Fitting a minibinder to the helices of FlgN

A surface made of helices poses a problem of mixed chemistry. Its leucines, valines and methionines offer greasy patches to bury, but acidic and basic side chains lie close by, and a partner has to cover the former without stranding the latter away from water. The target here was such a protein, the flagellar export chaperone FlgN from Actinomycetota, and the binder was a helical miniprotein of 74 residues.

Target sequence: MRLREVSDILWRERRLLELLQFKLTEEQLLVAAGRVRWLPSATREVELIMIELQRAELTRAVAVDELAIDLGLVPNPSLAELAAAAPDPWNGVFERHRHALDVAVVEVNALADESHRLLACKVDDIRAALQKVEATT

Starting binder: RKRRRRKRRRFGRRYARFYLEEWDELEERIERAMEMFKDSDDPDADDIEMILQIIYDNIELAVKMIDTLFAYNI

Backbone model:
């Protein structure tokens, strides 16, 4: 059933996003503590989750386009459009997925913004050190 | 065919456009720093290059995250 197939993919994406939040937090703590030894492993774990998310997103896009035909929607509907068109009880199921994904996406973007600040500080420190070396030529 | 008047999520505007430009700028700064240390006789040069490479990899990954999440059609 196409409704259930899309819902199963959304559950997988929600679990992957939750794991991503955890692994990003671990990575940021390692950066802040200066624990360079473990950073390559932490980064690799985040990368693997991103690969799985990208794969799941592609799988969802195909399933959603098929479901859109069944629901009389134009191709590539949003989750909000799917929820509005889906029959009971699936309208509630998809709305809960939409809300959870929205919350998760906001949280991941906040973590990425914090990572940018931490990394920018590290680069500025290194750049300042480089300028001192050049000045003592 | 129902229209959604209140479901305007400006997700891309909040995070994608401005953060991608900042990440691109940071990436270029790291590349320049890596080139400068590559020719250095500084005894810490290898450790600094490793740290810069790790930061570079994290920037590339953050860009992928922003691109992937921007494509979500919520």
């Amino acid at each position: 059933m196409r409704l259930r197939e899309v819902s199963d993919i959304l559950w997988r994406e929600r679990r992957l996003l939750e794991l991503l939040q955890f692994k990003l937090t671990e990575e940021q703590l390692l950066v802040a503590a200066g624990r360079v030894r473990w950073l390559p492993s932490a980064t690799r774990e985040v990368e693997l989750i991103m690969i799985e998310l990208q794969r799941a997103e592609l799988t969802r896009a195909v399933a959603v386009d098929e479901l859109a035909i069944d629901l009389g929607l134009v191709p590539n509907p949003s989750l909000a459009e799917l929820a509005a068109a889906a029959p009971d009880p699936w309208n509630g199921v998809f709305e809960r997925h939409r809300h959870a994904l929205d919350v998760a996406v906001v949280e991941v973007n906040a973590l990425a913004d914090e990572s940018h600040r931490l990394l920018a500080c590290k680069v500025d420190d290194i750049r300042a050190a480089l300028q001192k070396v050049e000045a003592t030529t | 065919r129902k229209r959604r008047r209140r479901k305007r999520r400006r997700f891309g505007r909040r995070y994608a456009r401005f953060y991608l430009e900042e990440w691109d700028e940071l990436e270029e700064r790291i590349e320049r720093a890596m080139e400068m240390f590559k020719d250095s006789d500084d005894p810490d040069a290898d450790d600094i290059e490793m740290i810069l490479q790790i930061i570079y990899d994290n920037i590339e990954l953050a860009v992928k995250m922003i691109d992937t999440l921007f494509a979500y059609n919520i």

All structures and outcomes here came from computation, and no affinity was measured. Each candidate was made from the best design so far, the incumbent, and compared with it.

The first candidate carried M65F, in the binder's third helix, where methionine lay against the target's L20, L24 and M50. Predicted affinity was far lower. The model could not place this binder with confidence, so its new contacts were unknown. Probably a flexible chain could settle among those side chains where a rigid ring could not.

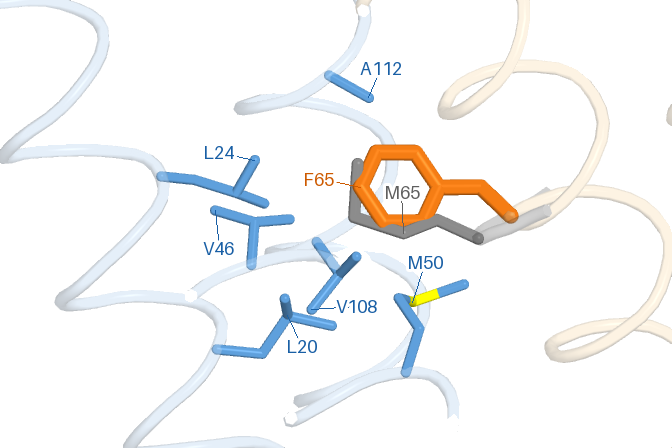
M65F near the target's L20, L24 and M50, with the old side chain in gray, the new one in orange and target residues in blue. The close-ups each come from a single predicted structure, whose polar contacts are dashed; only those that persist from model to model count as bonds in the text.

E22L replaced a glutamate in the second helix that rested on the target's H116. This candidate was predicted to bind worse, and no reliable arrangement of the complex emerged. Leucine may have been a poor match for a polar neighborhood.

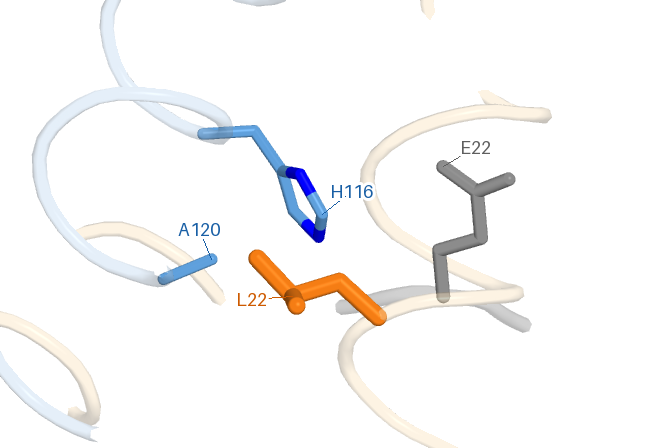
E22L beside the target's H116 and A120.

K7R exchanged one positive residue for another in the first helix, where lysine had no steady contact with FlgN. Predicted affinity was about the same. Arginine found no lasting partner either, and the starting design stayed the incumbent.

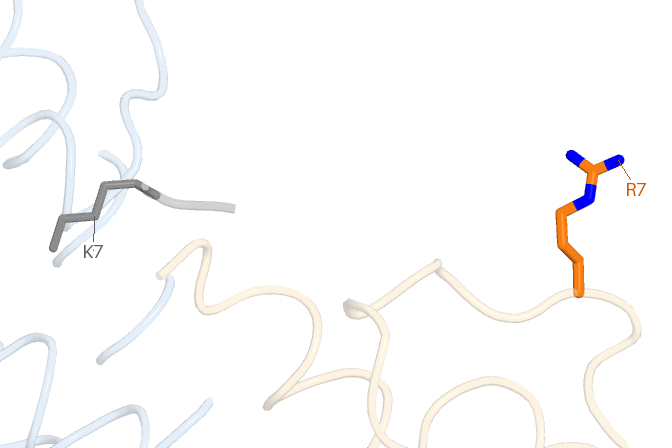
K7R, with no target residue close enough to draw.

K7F put an aromatic ring in place of that same unengaged lysine. Again the prediction hardly moved. The ring also stayed off the target, suggesting that neither charge nor shape mattered much here.

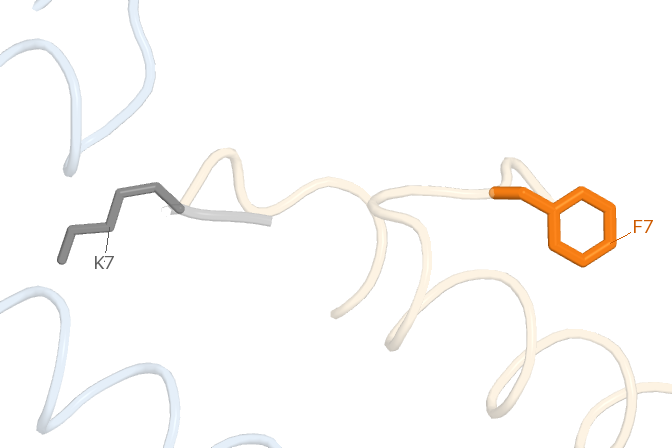
K7F, with no target residue in range.

R4I altered the loop at the binder's N-terminus, where arginine made no consistent contact. By the model, binding was about as likely as before. Isoleucine was equally unengaged, so it presumably had no target surface to bury.

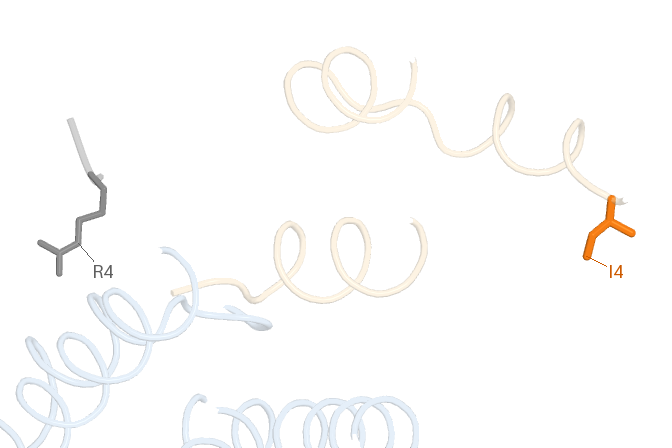
R4I, with no target residue nearby to show.

Near the end of the third helix, A71V enlarged an alanine that only grazed the target's E57. The candidate was less likely to bind, by the model, and its placement was uncertain. Valine's branched side chain may have crowded the site, and it also suits helices less well than alanine does.

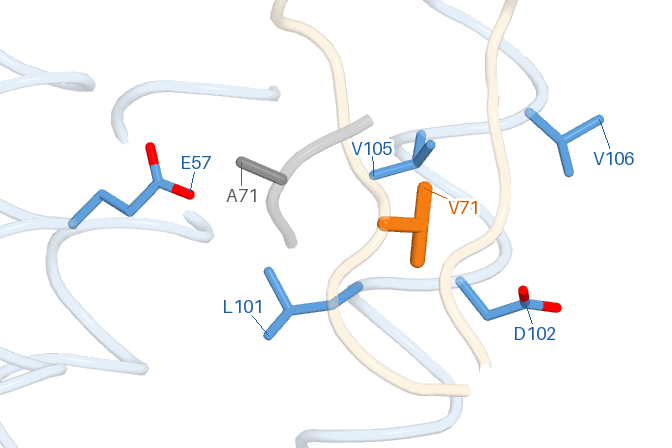
A71V with the target's E57, L101, D102 and V105.

F11R swapped out a first-helix phenylalanine that just brushed the target's N109. Predicted affinity was essentially unchanged. Arginine made no stable contact, so the ring's light touch had apparently been worth little.

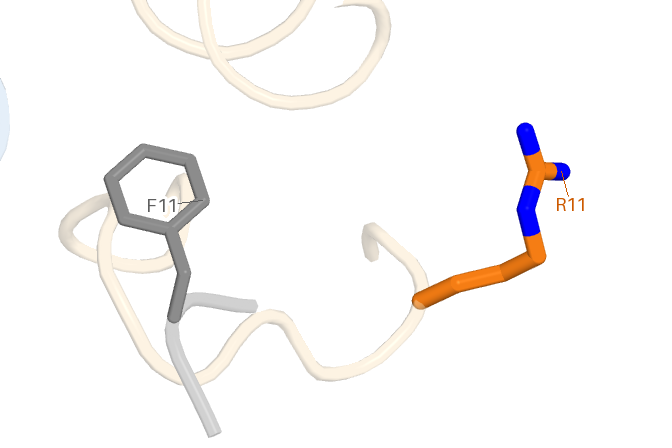
F11R, with no target residue close enough to appear.

T68N changed a third-helix threonine that lay against the target's M50 and Q54 and hydrogen bonded to Q54. The result was predicted to bind worse, with no trustworthy structure to inspect. Asparagine can hydrogen bond too, but it lacks threonine's methyl group and may have offered M50 too little nonpolar surface.

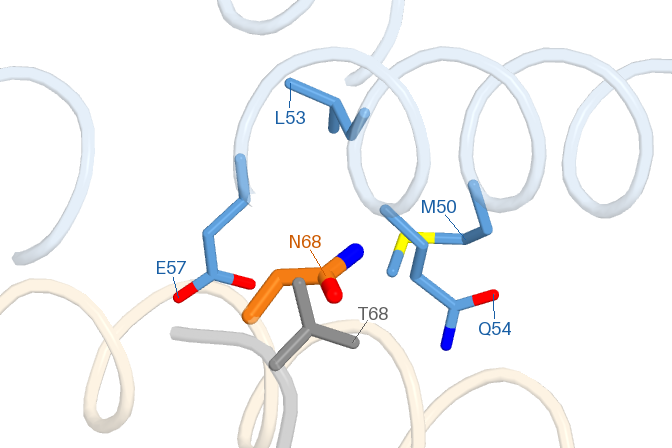
T68N among the target's M50, L53, Q54 and E57.

L52I rearranged a third-helix leucine that touched the target's I126. Predicted affinity fell, and the model settled on no dependable binding position. The two residues are the same size and similarly greasy, so branching next to the backbone was the likely difficulty.

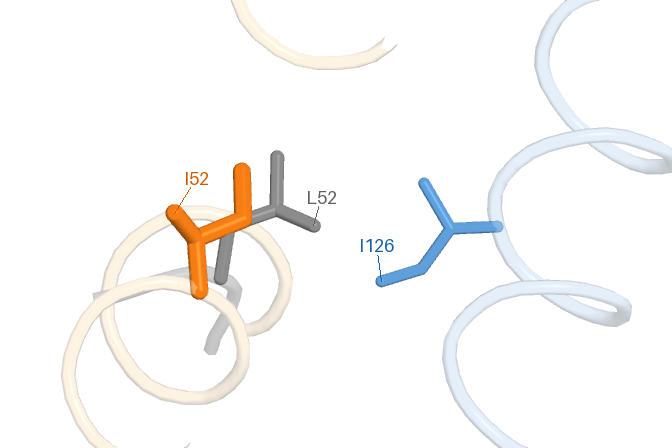
L52I next to the target's I126.

F37Y added a hydroxyl to a second-helix ring that leaned on the target's L130. The candidate was predicted to bind about as well as the incumbent and was not kept. Tyrosine held the same contact, suggesting that the ring did the work.

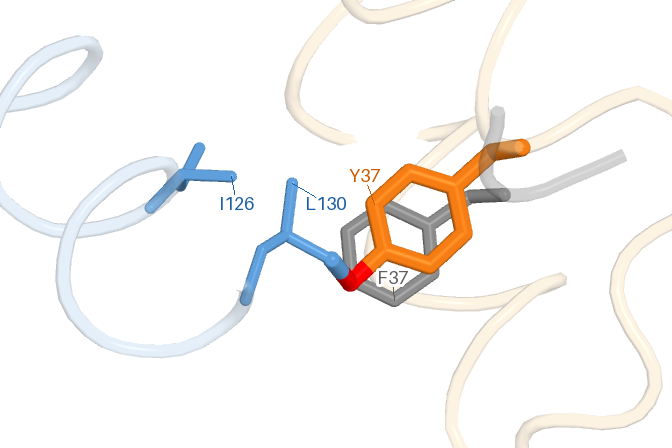
F37Y with the target's I126 and L130.

L61F went into the middle of the third helix, where leucine nestled against the target's V46, E47 and M50. By the model, this candidate was much less likely to bind, and it could not be positioned reliably. As at position 65, one turn away, a ring was probably too bulky for the space.

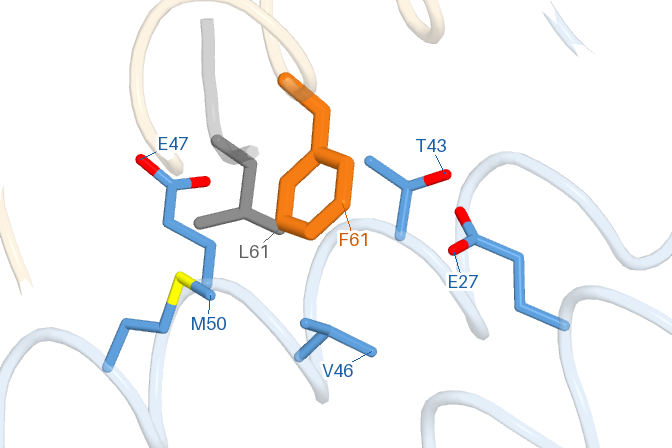
L61F among the target's T43, V46, E47 and M50.

The next candidate combined I55F and I74M. The binder's I55 sat against the target's L119 and V123, while its terminal I74 touched R98, L101 and D102 and made backbone hydrogen bonds with L79 and A80. Predicted affinity was lower, and the complex was poorly defined. Crowding at 55 was plausible, but the loss could not be assigned to either change.

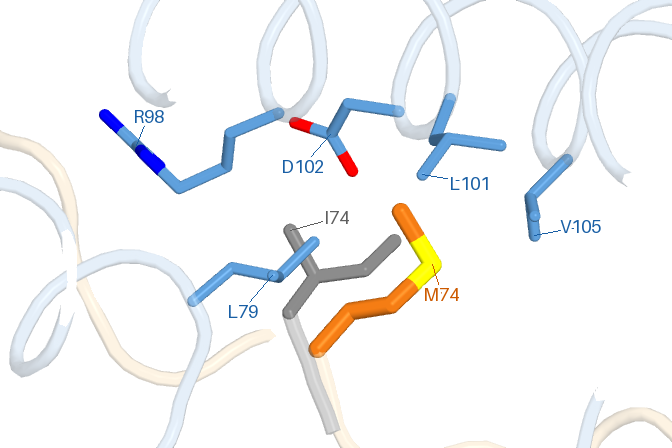
I74M near the target's L79, R98, L101 and D102.

E22K reversed the charge of the glutamate resting on the target's H116. This candidate was predicted to bind better and became the incumbent. Lysine still lay against H116, added a hydrogen bond to it involving the backbone, and formed a salt bridge with the target's D113. That acid offered a likely explanation for both changes at this position: glutamate could be repelled by it, leucine could not pair with it, and lysine supplied the opposite charge.

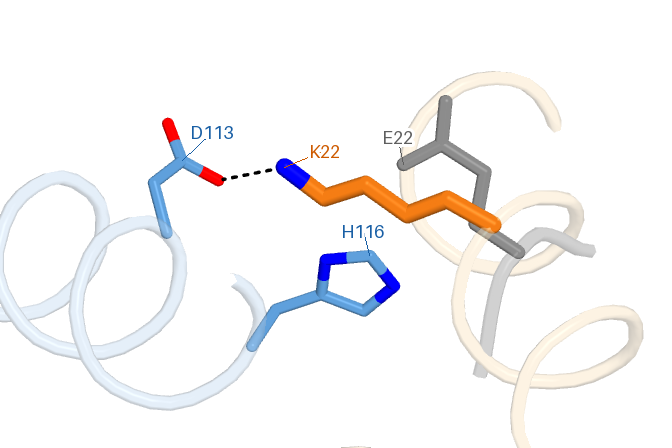
E22K with the target's D113 and H116.

I74L revisited the terminal isoleucine, which touched the target's R98, L101 and D102 and bonded through its backbone to L79 and A80. Predicted affinity stayed level, so isoleucine was retained. Leucine kept the contacts with L101, D102 and A80 but lost those with R98 and L79. The chain end seemed more forgiving of an isomer than position 52 had been.

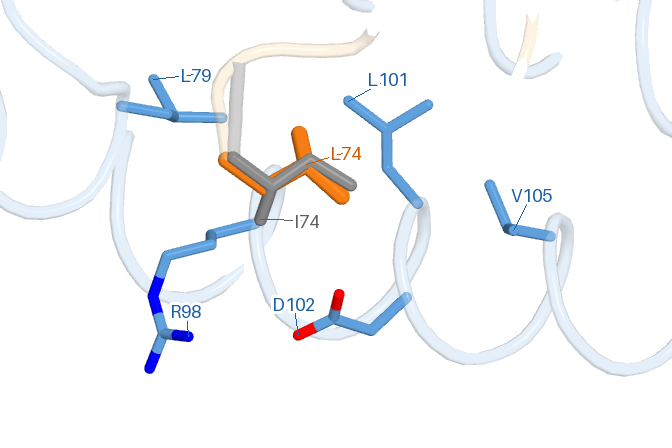
I74L beside the target's L79, R98, L101 and D102.

K2L and T68F arrived together. The binder's K2 had no steady contact, while its T68 touched the target's M50 and hydrogen bonded to Q54. The pair was more likely to bind, by the model, and both changes passed into the incumbent. L2 stayed off the target, whereas F68 gave up the hydrogen bond and spread across M50, L53, Q54 and E57.

Nearby, the binder's M65 reached the target's V108, and its Y72 gained contact with L101 and a hydrogen bond to E13, while its N73 lost its hold on the target loop from N76 to S78. Broader nonpolar packing at 68 was the likelier cause, and would fit the predicted loss with asparagine, but neither change was tested alone.

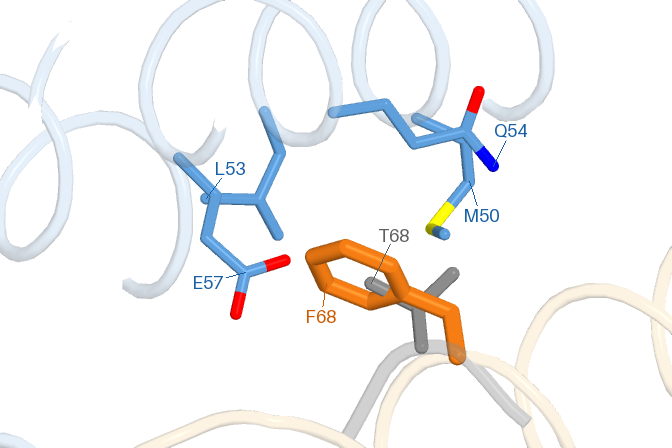
T68F with the target's M50, L53, Q54 and E57.

I48M changed a residue early in the third helix, where isoleucine barely reached the target's I126. Predicted affinity was far higher, and the candidate took over as incumbent. Methionine lay across I126, A129 and L130. Around it, the binder's F37 gained contact with the target's E134, D42 with V133, and I51 with I126. The longer, unbranched chain probably filled a gap and let this end of the binder sit closer.

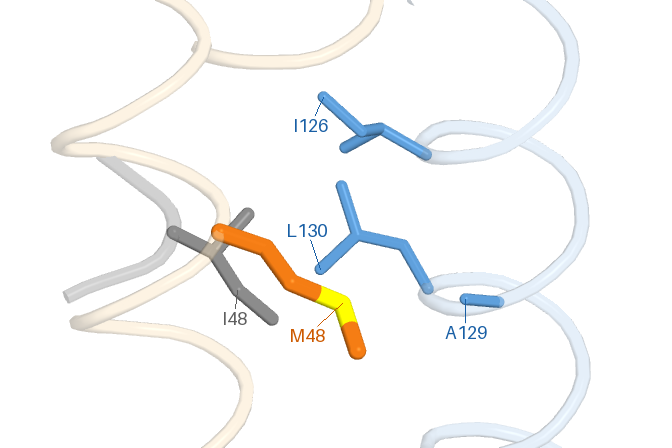
I48M with the target's I126, A129 and L130.

R9V replaced a first-helix arginine that had no consistent target contact. The candidate was predicted to bind worse and was set aside. Valine made no steady contact either. Elsewhere, the binder's W23 gained the target's L119, its N58 lost L39, and its R29 moved away from the like charge of R127. These shifts did not clearly explain the loss, though valine may have weakened the helix.

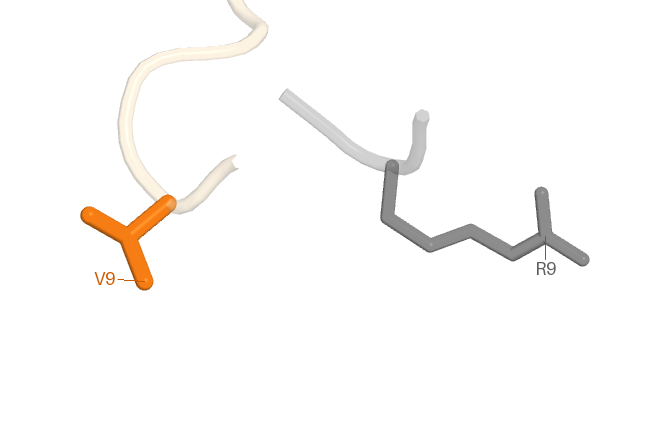
R9V, with no target residue near enough to draw.

The best design overall therefore carried K2L, E22K, I48M and T68F. It was predicted to bind far better than the start, with a confidently modelled interface.

Final binder: RLRRRRKRRRFGRRYARFYLEKWDELEERIERAMEMFKDSDDPDADDMEMILQIIYDNIELAVKMIDFLFAYNI

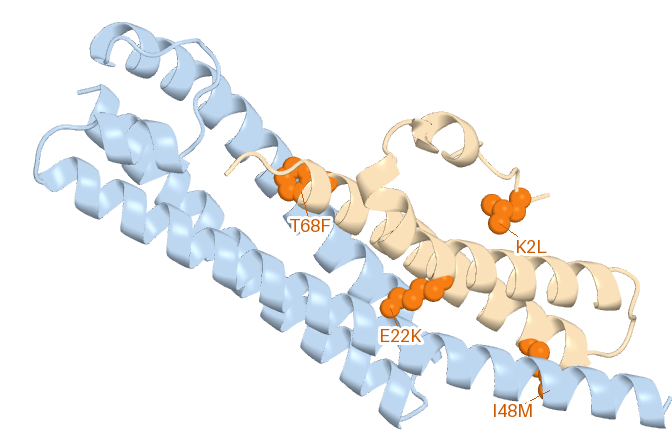
The final complex, with the target in pale blue, the binder in pale orange and the side chains that differ from the start as orange spheres.

The predictions favored a long, mostly nonpolar face built from the binder's second and third helices. At one end, they favored methionine at 48 to cover the target's I126, A129 and L130, with leucine at 52 and an aromatic ring at 37 alongside. In the middle, the binder's W23, L26, I30 and I55 covered the target helix from A112 to V123. Farther along, leucine at 61 and methionine at 65 suited the surface around the target's M50, while 68 had room for phenylalanine, although that change was seen only with K2L. The binder's Y72 and an isoleucine or leucine at 74 closed off the far end.

Among polar contacts, the predictions favored lysine at 22 opposite the target's D113. The final model also kept the binder's R29 paired with the target's D124 and its N58 hydrogen bonded to E27 and T43, though neither was varied. The choices to avoid, by the model, were phenylalanine at 61 or 65 above all, then isoleucine at 52, valine at 9 or 71, leucine at 22, asparagine at 68, and I55F combined with I74M. Changes at 4, 7 and 11, with little or no target within reach, brought no predicted gain.